Q: A phenylalanine on a helix of the target, an ABM domain-containing protein, meets two leucines and a tryptophan from our nanobody.

The target sequence is: MINIVAKITPNAALFTECKGRLQQMLQPTLAEPGCIRFELYEDLDQQCLFLIEKFASQAALDEHYQQPYVKEVFAFYESALALPVEINKLHMI

The starting nanobody is: QVQLQESGGGLVQPGGSLRLSCAASGFVSSIQLLYWVRQAPEKGLEWVSTISKDGSTAYYKDSVKGRFTVSRDNAKNTLYLQMNSLKPEDAAQYYCAAWALRNNRLNPYRGQGTQVTVSS

Backbone model:
């Protein structure tokens, strides 16, 4: 089980577009056999987005990263982020 | 850090072929994503193709599917793009792109690019 909290901090002018692109990624990601949890949240005070993710294995996460719809989001990120994507791999206690 | 170096671009006629290469060096083990993008004049970056870490599964943008073949040689840390049946709309600066994870931060890397020109 791989648990991830990702923090995405887009440029303020691109926040709404970034949110829309991440929203479009939700359904195809949830359809992946190895995806257990994939939820998008926003923090309007800080203008950032959070993804709460759970994948069955490292192989399932690797497969997710190879999907075309994920690659399109990462291509957008290259010019749209104010800060690097923060990736926190977590263990349930 | 990660360094990426593209090569293989050039001028071809419609229907022609080119093979692009991308050599990755530096902290290559930290790479989570490695793929091809392109940028035509006055357009943003467009994802073109990617391949799984073990090279077994390839993905393509619909407009290039059946004409382009992506592959990788993990012993050389090199990504390839074989481009056949090239069309004028394929003309662009082609980049190898990577995202590498270090200190819980996923950072982008991109090479200088290689120009593909298709002229009638």
């Amino acid at each position: 089980m791989i648990n991830i909290v990702a923090k995405i901090t887009p440029n303020a002018a691109l926040f709404t577009e970034c949110k829309g692109r991440l929203q479009q990624m939700l359904q195809p990601t949830l359809a992946e056999p190895g995806c257990i949890r994939f939820e998008l949240y926003e923090d309007l005070d800080q203008q950032c987005l959070f993804l709460i993710e759970k994948f069955a294995s490292q192989a399932a996460l690797d497969e997710h990263y190879q999907q075309p719809y994920v690659k399109e989001v990462f291509a957008f990120y290259e010019s749209a982020l104010a800060l690097p994507v923060e990736i926190n791999k977590l263990h349930m206690i | 850090q990660v360094q990426l170096q593209e090569s293989g671009g050039g001028l071809v006629q419609p229907g022609g072929s080119l093979r692009l290469s991308c050599a990755a060096s530096g902290f290559v083990s930290s790479i989570q994503l490695l793929y091809w993008v392109r940028q035509a004049p006055e357009k943003g970056l467009e994802w073109v193709s990617t391949i799984s870490k073990d090279g077994s599964t390839a993905y393509y943008k619909d407009s290039v599917k059946g004409r382009f073949t992506v592959s990788r040689d993990n012993a050389k840390n090199t990504l390839y793009l074989q481009m056949n049946s090239l069309k004028p709309e394929d003309a662009a600066q082609y980049y190898c792109a990577a995202w590498a994870l270090r200190n819980n931060r996923l950072n982008p890397y991109r090479g200088q690019g290689t120009q593909v020109t298709v002229s009638s």

What surrounds that phenylalanine?

A: Target Phe74 lies in a helical patch that includes Tyr65, Gln66, Lys71 and Glu78. Nearby, the nanobody's CDR3 loop makes backbone hydrogen bonds to a target strand at Val85 and Ile87. All structures and binding effects here are computed, not measured. Mutations are always in the nanobody, numbered sequentially rather than by an antibody scheme.

Q: Thr50 rests against target Gln66 and Lys71, while Leu106 touches target Phe74 and pairs backbones with Val85. How does Thr50Tyr + Leu106Ile affect the bound state?

A: It is predicted to be greatly destabilised. No reliable pose emerges. Tyrosine may crowd position 50, or isoleucine's branch near the backbone may fit poorly, but the effects cannot be separated.

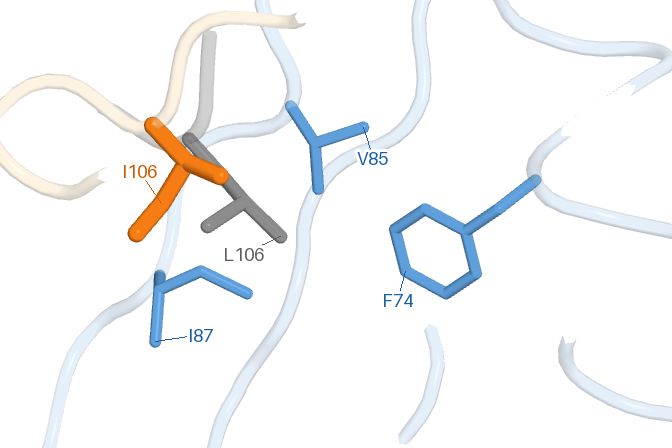
Leu106Ile overlaid on the earlier pose, with the old side chain gray, the new one orange, and target Phe74, Val85 and Ile87 blue. Dashes in these pictures mark polar contacts in a single prediction; the discussion ignores those that don't recur across predictions.

Q: Gln32 grazes target Tyr65, and Tyr59 hydrogen-bonds to target Glu63 while lying against Gln66 and Pro68. What does Gln32Asn + Tyr59Arg do to the interaction?

A: It loosens the modelled interaction severely, leaving no trustworthy pose. Arginine might seem suited to a glutamate neighbour, but it may be a poor substitute for the ring's packing.

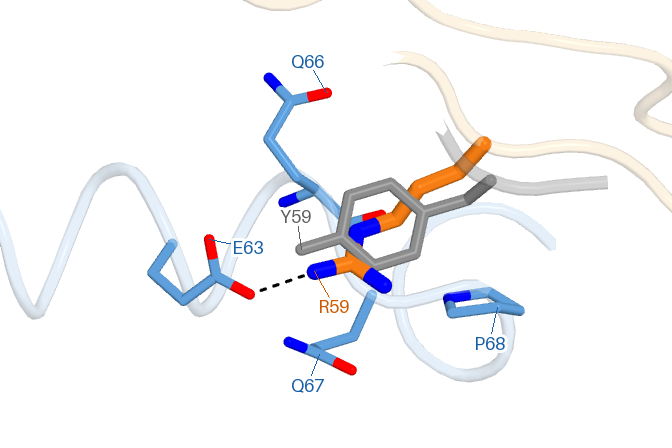
Tyr59Arg beside target Glu63, Gln66, Gln67 and Pro68.

Q: Leu106 sits on target Phe74, and Asn107 on target Pro84. What is the expected outcome of Leu106Phe + Asn107Arg?

A: Probably diminished binding. Phe106 adds contacts with target Val85 and Ile87, and Arg107 stays on target Pro84. However, binder Leu33 and Tyr35 lose their packing against target Lys71, and binder Trp47 leaves target Pro68. Extra bulk at the strand may compromise the fit along the helices.

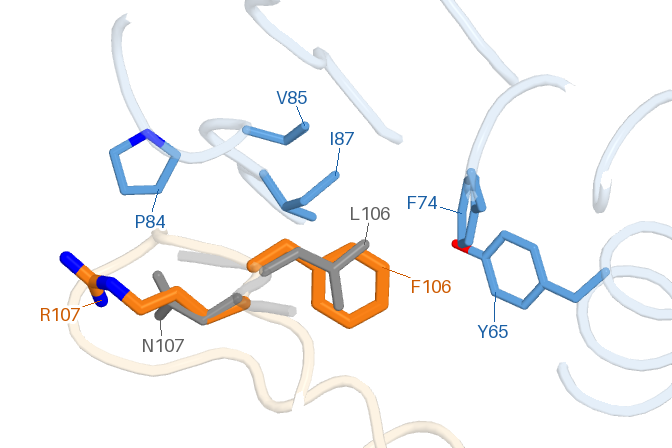
Leu106Phe + Asn107Arg near target Phe74, Pro84, Val85 and Ile87.

Q: Lys53 forms a salt bridge with target Asp62, and Trp99 covers target Phe74, Tyr77 and Glu78. Is Lys53Ser + Trp99Tyr an improvement?

A: No, it is predicted to be on par, so the starting sequence remains the working design. Ser53 has no lasting contact. Tyr99 lies against target Phe74 and Glu78 and hydrogen-bonds to the backbone there. Either the salt bridge matters little or the new bonds compensate.

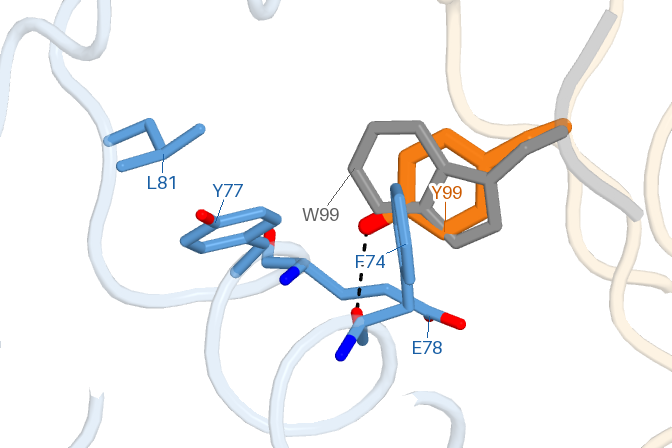
Trp99Tyr with target Phe74, Tyr77, Glu78 and Leu81.

Q: Leu33 nestles among target Tyr65, Lys71 and Phe74, and Leu101 meets target Ile87. Does Leu33Arg + Leu101Ile cost us anything?

A: Yes, much of the predicted binding is lost, and no dependable pose remains. Burying a positive charge near target Lys71 is a plausible cause, though Leu101Ile may contribute.

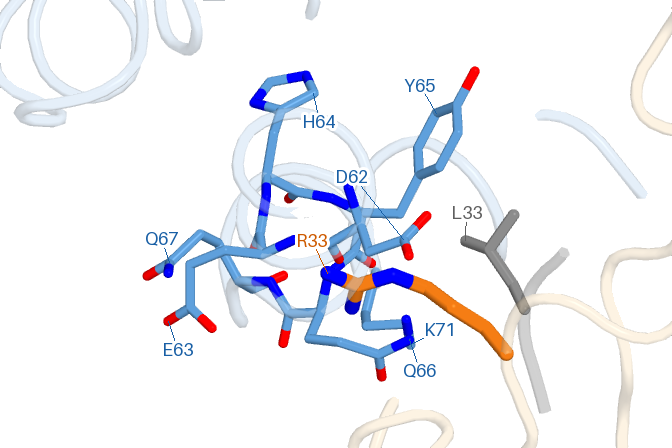
Leu33Arg overlaid on the earlier pose, near target Tyr65, Gln66 and Lys71.

Q: Take the same leucine, with its aromatic neighbours on the target, and characterise the outcome of Leu33Ser alone.

A: Badly impaired binding is predicted, with no convincing pose. Small, polar serine probably cannot supply the nonpolar surface that leucine offers those rings.

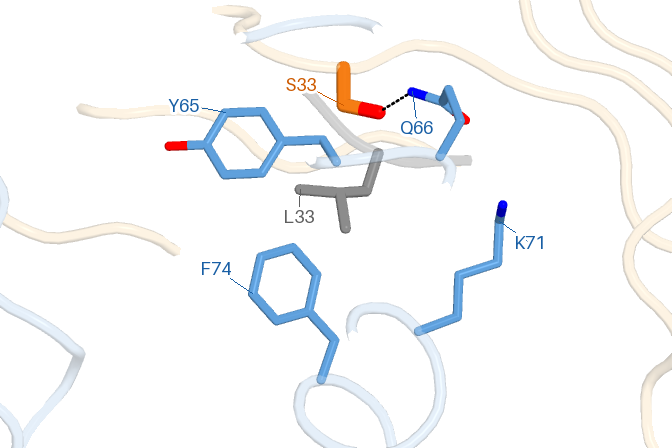
Leu33Ser with target Tyr65, Gln66, Lys71 and Phe74.

Q: Tyr59 contacts target Glu63, Gln66 and Pro68, while Trp99 spans target Phe74, Tyr77 and Glu78. What is the impact of Tyr59Leu + Trp99Val on the bound state?

A: The computed bound state is strongly destabilised, and the nanobody cannot be placed reliably. Both replacements are hydrophobic, suggesting that ring shape, size or hydrogen bonding matters at one or both positions.

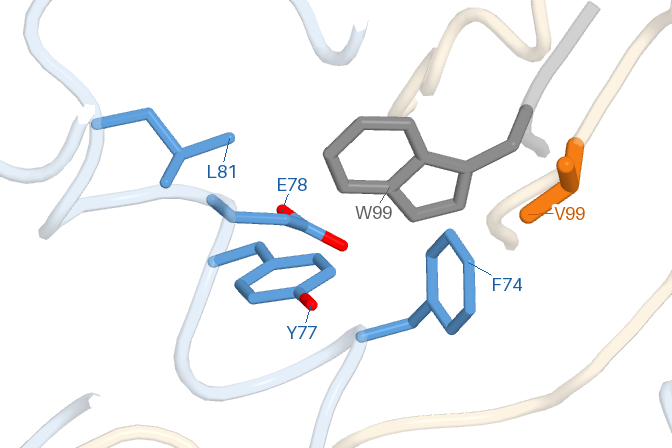
Trp99Val overlaid on the earlier pose, beside target Phe74, Tyr77 and Glu78.

Q: Thr50 lies against target Gln66 and Lys71. Say what Thr50Ala does to the interaction.

A: It tightens the predicted interaction and enters the working design. Ala50 only brushes those two residues. A smaller side chain may let the surrounding interface settle more comfortably.

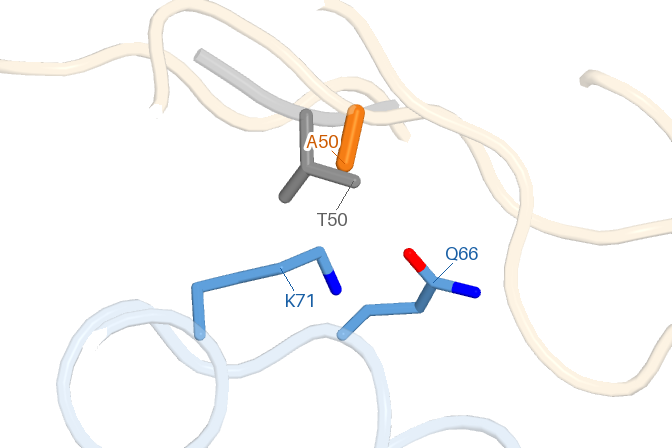
Thr50Ala next to target Gln66 and Lys71.

Q: In this working design, Tyr35 leans on target Lys71. What should we expect from Tyr35Leu?

A: Probably much weaker binding. Leu35 still touches target Lys71, but binder Lys53 loses its salt bridge to target Asp62, while other contacts appear. The ring may help set how the two surfaces meet, although the contacts do not explain so large a loss.

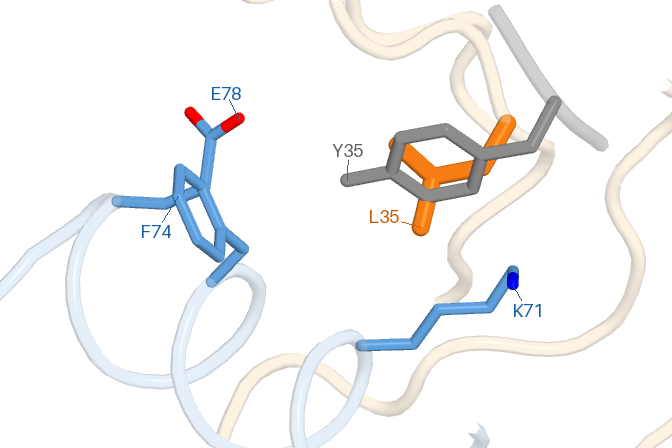
Tyr35Leu with target Lys71, Phe74 and Glu78.

Q: Tyr59 hydrogen-bonds to target Glu63 and touches Gln66, while Leu106 meets target Phe74 and Val85. Does Tyr59Asn + Leu106Ser improve on the working design?

A: No, it is predicted to be a long step backward, without a credible pose. Both replacements are smaller and polar, so lost packing at either site could be responsible.

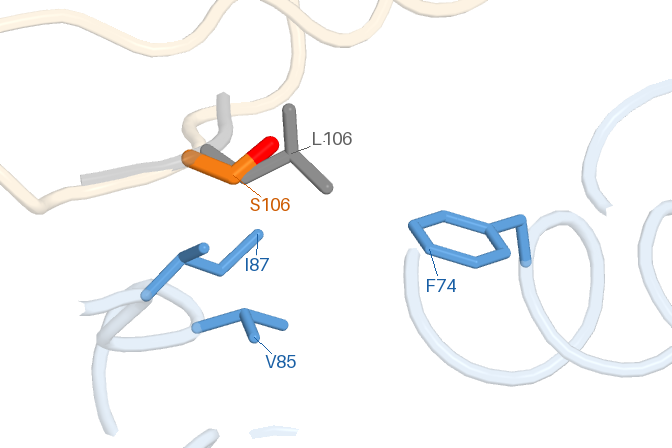
Leu106Ser facing target Phe74, Val85 and Ile87.

Q: Pro108 only just reaches target Glu78. Is there any cost to Pro108Asn?

A: Yes, modelled binding falls, even though binder Asn108 and Leu45 both now rest against target Glu78. Proline restricts the backbone, so it may hold CDR3 in a useful shape.

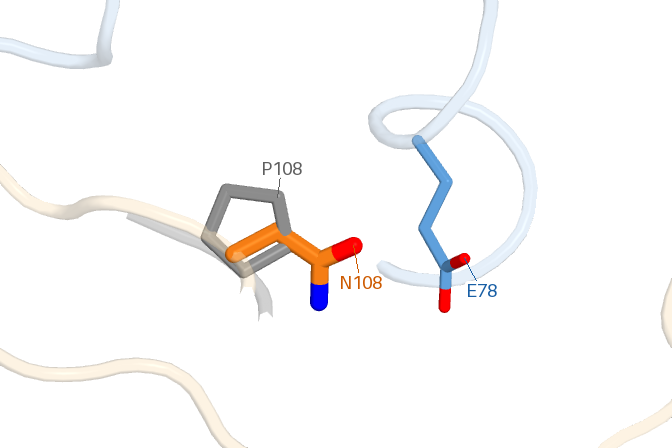
Pro108Asn beside target Glu78.

Q: Arg105 lies along target Pro84 and Glu86, forming a salt bridge with the latter, and Asn107 also touches that proline. Characterise Arg105Leu + Asn107Ser.

A: Improved binding is predicted, and both mutations are carried forward. Leu105 keeps the packing without the salt bridge, Ser107 skims target Pro84, and binder Leu45 meets target Glu78. Nonpolar coverage may suit this patch better than charge pairing, but neither mutation can be credited alone.

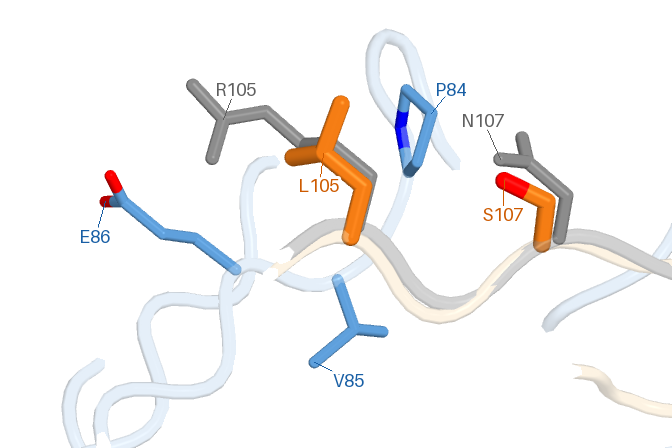
Arg105Leu + Asn107Ser along target Pro84, Val85 and Glu86.

Q: Leu33 now touches target Tyr65 and Phe74, and Ile51 grazes target Gln66. How does the bound state respond to Leu33Tyr + Ile51Phe?

A: It is heavily destabilised in the prediction, with no reliable pose. Tyrosine may be too large or polar for leucine's place, or Phe51 may disturb the nanobody's own packing.

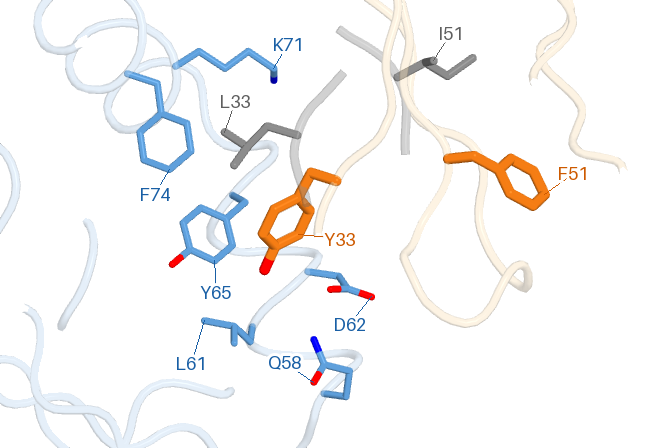
Leu33Tyr + Ile51Phe near target Asp62, Tyr65, Lys71 and Phe74.

Q: Tyr35 rests on target Lys71, and Ser107 lightly contacts target Pro84. What does Tyr35Thr + Ser107Lys do to the interaction?

A: It is expected to loosen it greatly. Lys107 settles against target Pro84, but Thr35 hardly reaches target Lys71, and binder Lys53 loses packing against target Asp62. This echoes Tyr35Leu, making the missing ring a likely contributor.

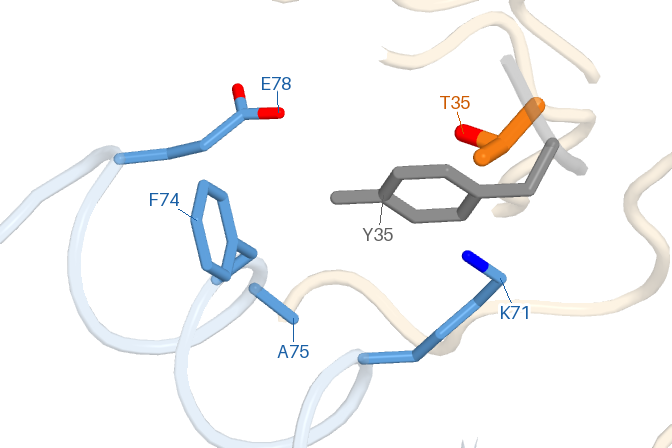
Tyr35Thr with target Lys71, Phe74, Ala75 and Glu78.

Q: Ala50 now sits against target Lys71, and Trp99 still covers target Phe74, Tyr77 and Glu78. What is expected of Ala50Tyr + Trp99Val?

A: Probably far weaker binding. Tyr50 contacts target Gln66 and Lys71, Val99 keeps only target Phe74, and the nanobody shifts, bringing its framework against target Ala75. Added bulk at 50 and lost coverage at 99 could both unseat it.

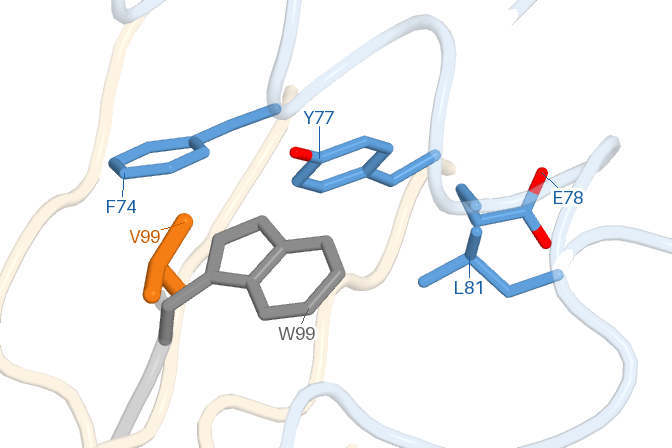
Trp99Val near target Phe74, Tyr77, Glu78 and Leu81.

Q: Lys53 pairs with target Asp62, while Ser107 brushes target Pro84. Is Lys53Leu + Ser107Phe better than the working design?

A: No, the prediction is a major step backward. Leu53 finds no steady partner, and Phe107 lies on target Pro84. The pose moves, separating binder Leu33 from target Tyr65 and Phe74, and binder Trp99 from target Tyr77. Since the Ser53 variant tolerates losing the salt bridge, bulky Phe107 is a reasonable suspect, though unproven.

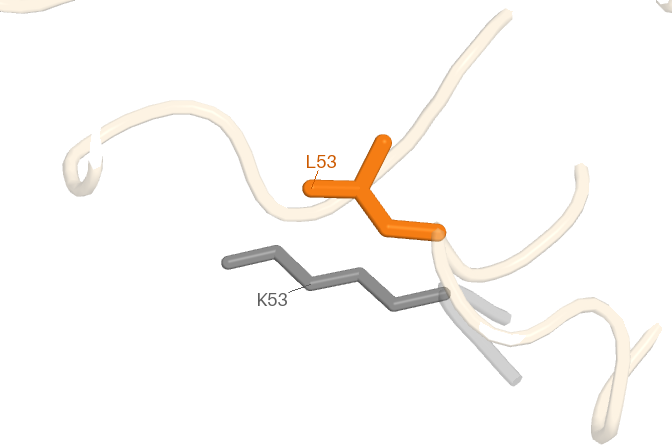
Lys53Leu with the old binder overlaid on the new pose and no target residue near enough to draw.

Q: Leu34 has no lasting target contact, and Ser52 scarcely reaches target Gln66. Does Leu34Tyr + Ser52Gln cost any binding?

A: No, it gains predicted binding, and both join the working design. Gln52 lies against target Glu63 and Gln66, while Tyr34 grazes the latter. The longer polar side chain may fill a gap, though Tyr34 could also help by adjusting the nanobody's loops.

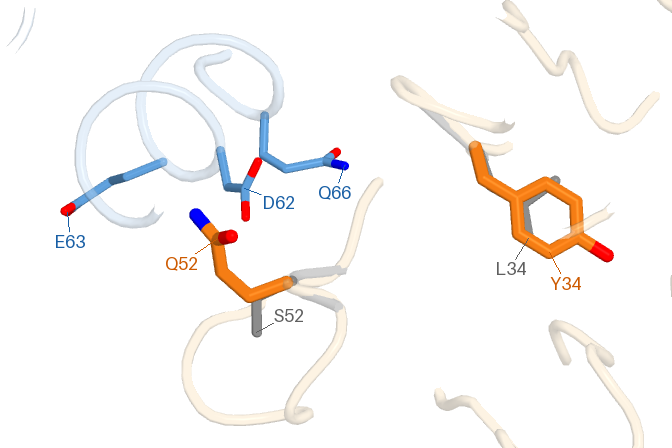
Leu34Tyr + Ser52Gln with target Asp62, Glu63 and Gln66.

Q: Tyr59 now lies across target Gln66, Gln67 and Pro68, and Asn104 makes a backbone hydrogen bond to target Ile87. Characterise the outcome of Tyr59Arg + Asn104Pro.

A: Severely impaired binding is predicted, and no dependable pose emerges. Proline lacks a backbone amide hydrogen and could disrupt the strand pairing, while arginine again removes the ring at 59. Either might suffice.

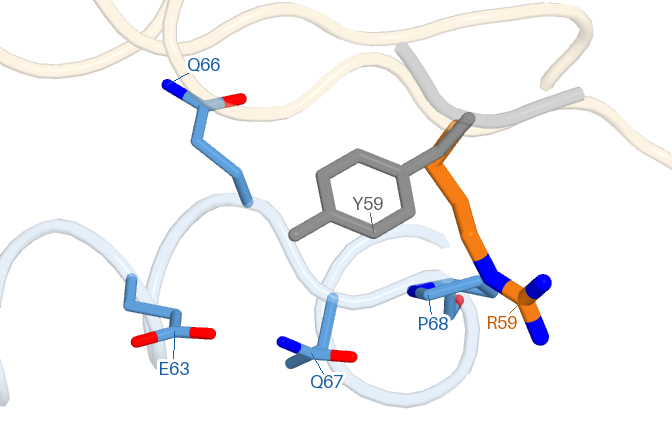
Tyr59Arg overlaid on the earlier pose, beside target Glu63, Gln66, Gln67 and Pro68.

Q: Which design comes out best overall?

A: The one carrying Leu34Tyr + Thr50Ala + Ser52Gln + Arg105Leu + Asn107Ser. It is predicted to bind far better than the start, with a confidently modelled interface.

Its sequence is: QVQLQESGGGLVQPGGSLRLSCAASGFVSSIQLYYWVRQAPEKGLEWVSAIQKDGSTAYYKDSVKGRFTVSRDNAKNTLYLQMNSLKPEDAAQYYCAAWALRNNLLSPYRGQGTQVTVSS

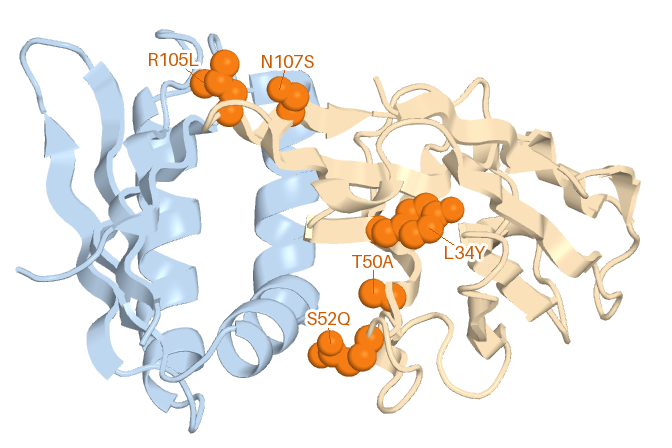
The final complex, with the target pale blue, the nanobody pale orange and the mutated side chains as orange spheres.

Q: What does this target want from a binder?

A: The predictions favor well-fitted hydrophobic cover for target Phe74, supplied by binder Leu33, Leu106 and an aromatic residue at 99. They also favor binder Tyr35 against target Lys71, and binder Tyr59 over target Gln66 and Pro68. Single mutations support Leu33 and Tyr35, whereas the evidence for 59, 99 and 106 comes from paired changes.

Along the target strand, the preferred design keeps the backbone hydrogen bonds from binder positions 104 and 106, with Pro108 probably steadying the loop. Its framework contributes too, with Trp47 on the helical patch and salt bridges from Lys61 and Arg110 to target Glu72 and Glu78, respectively.

Around that core, the predictions favor a small alanine at binder position 50, Leu105 together with Ser107, and Tyr34 together with Gln52. They disfavor variants that put polar or charged residues at 33, remove the rings at 35, 59 or 99, or crowd 50, 106 or 107, even when the larger side chain makes new contacts.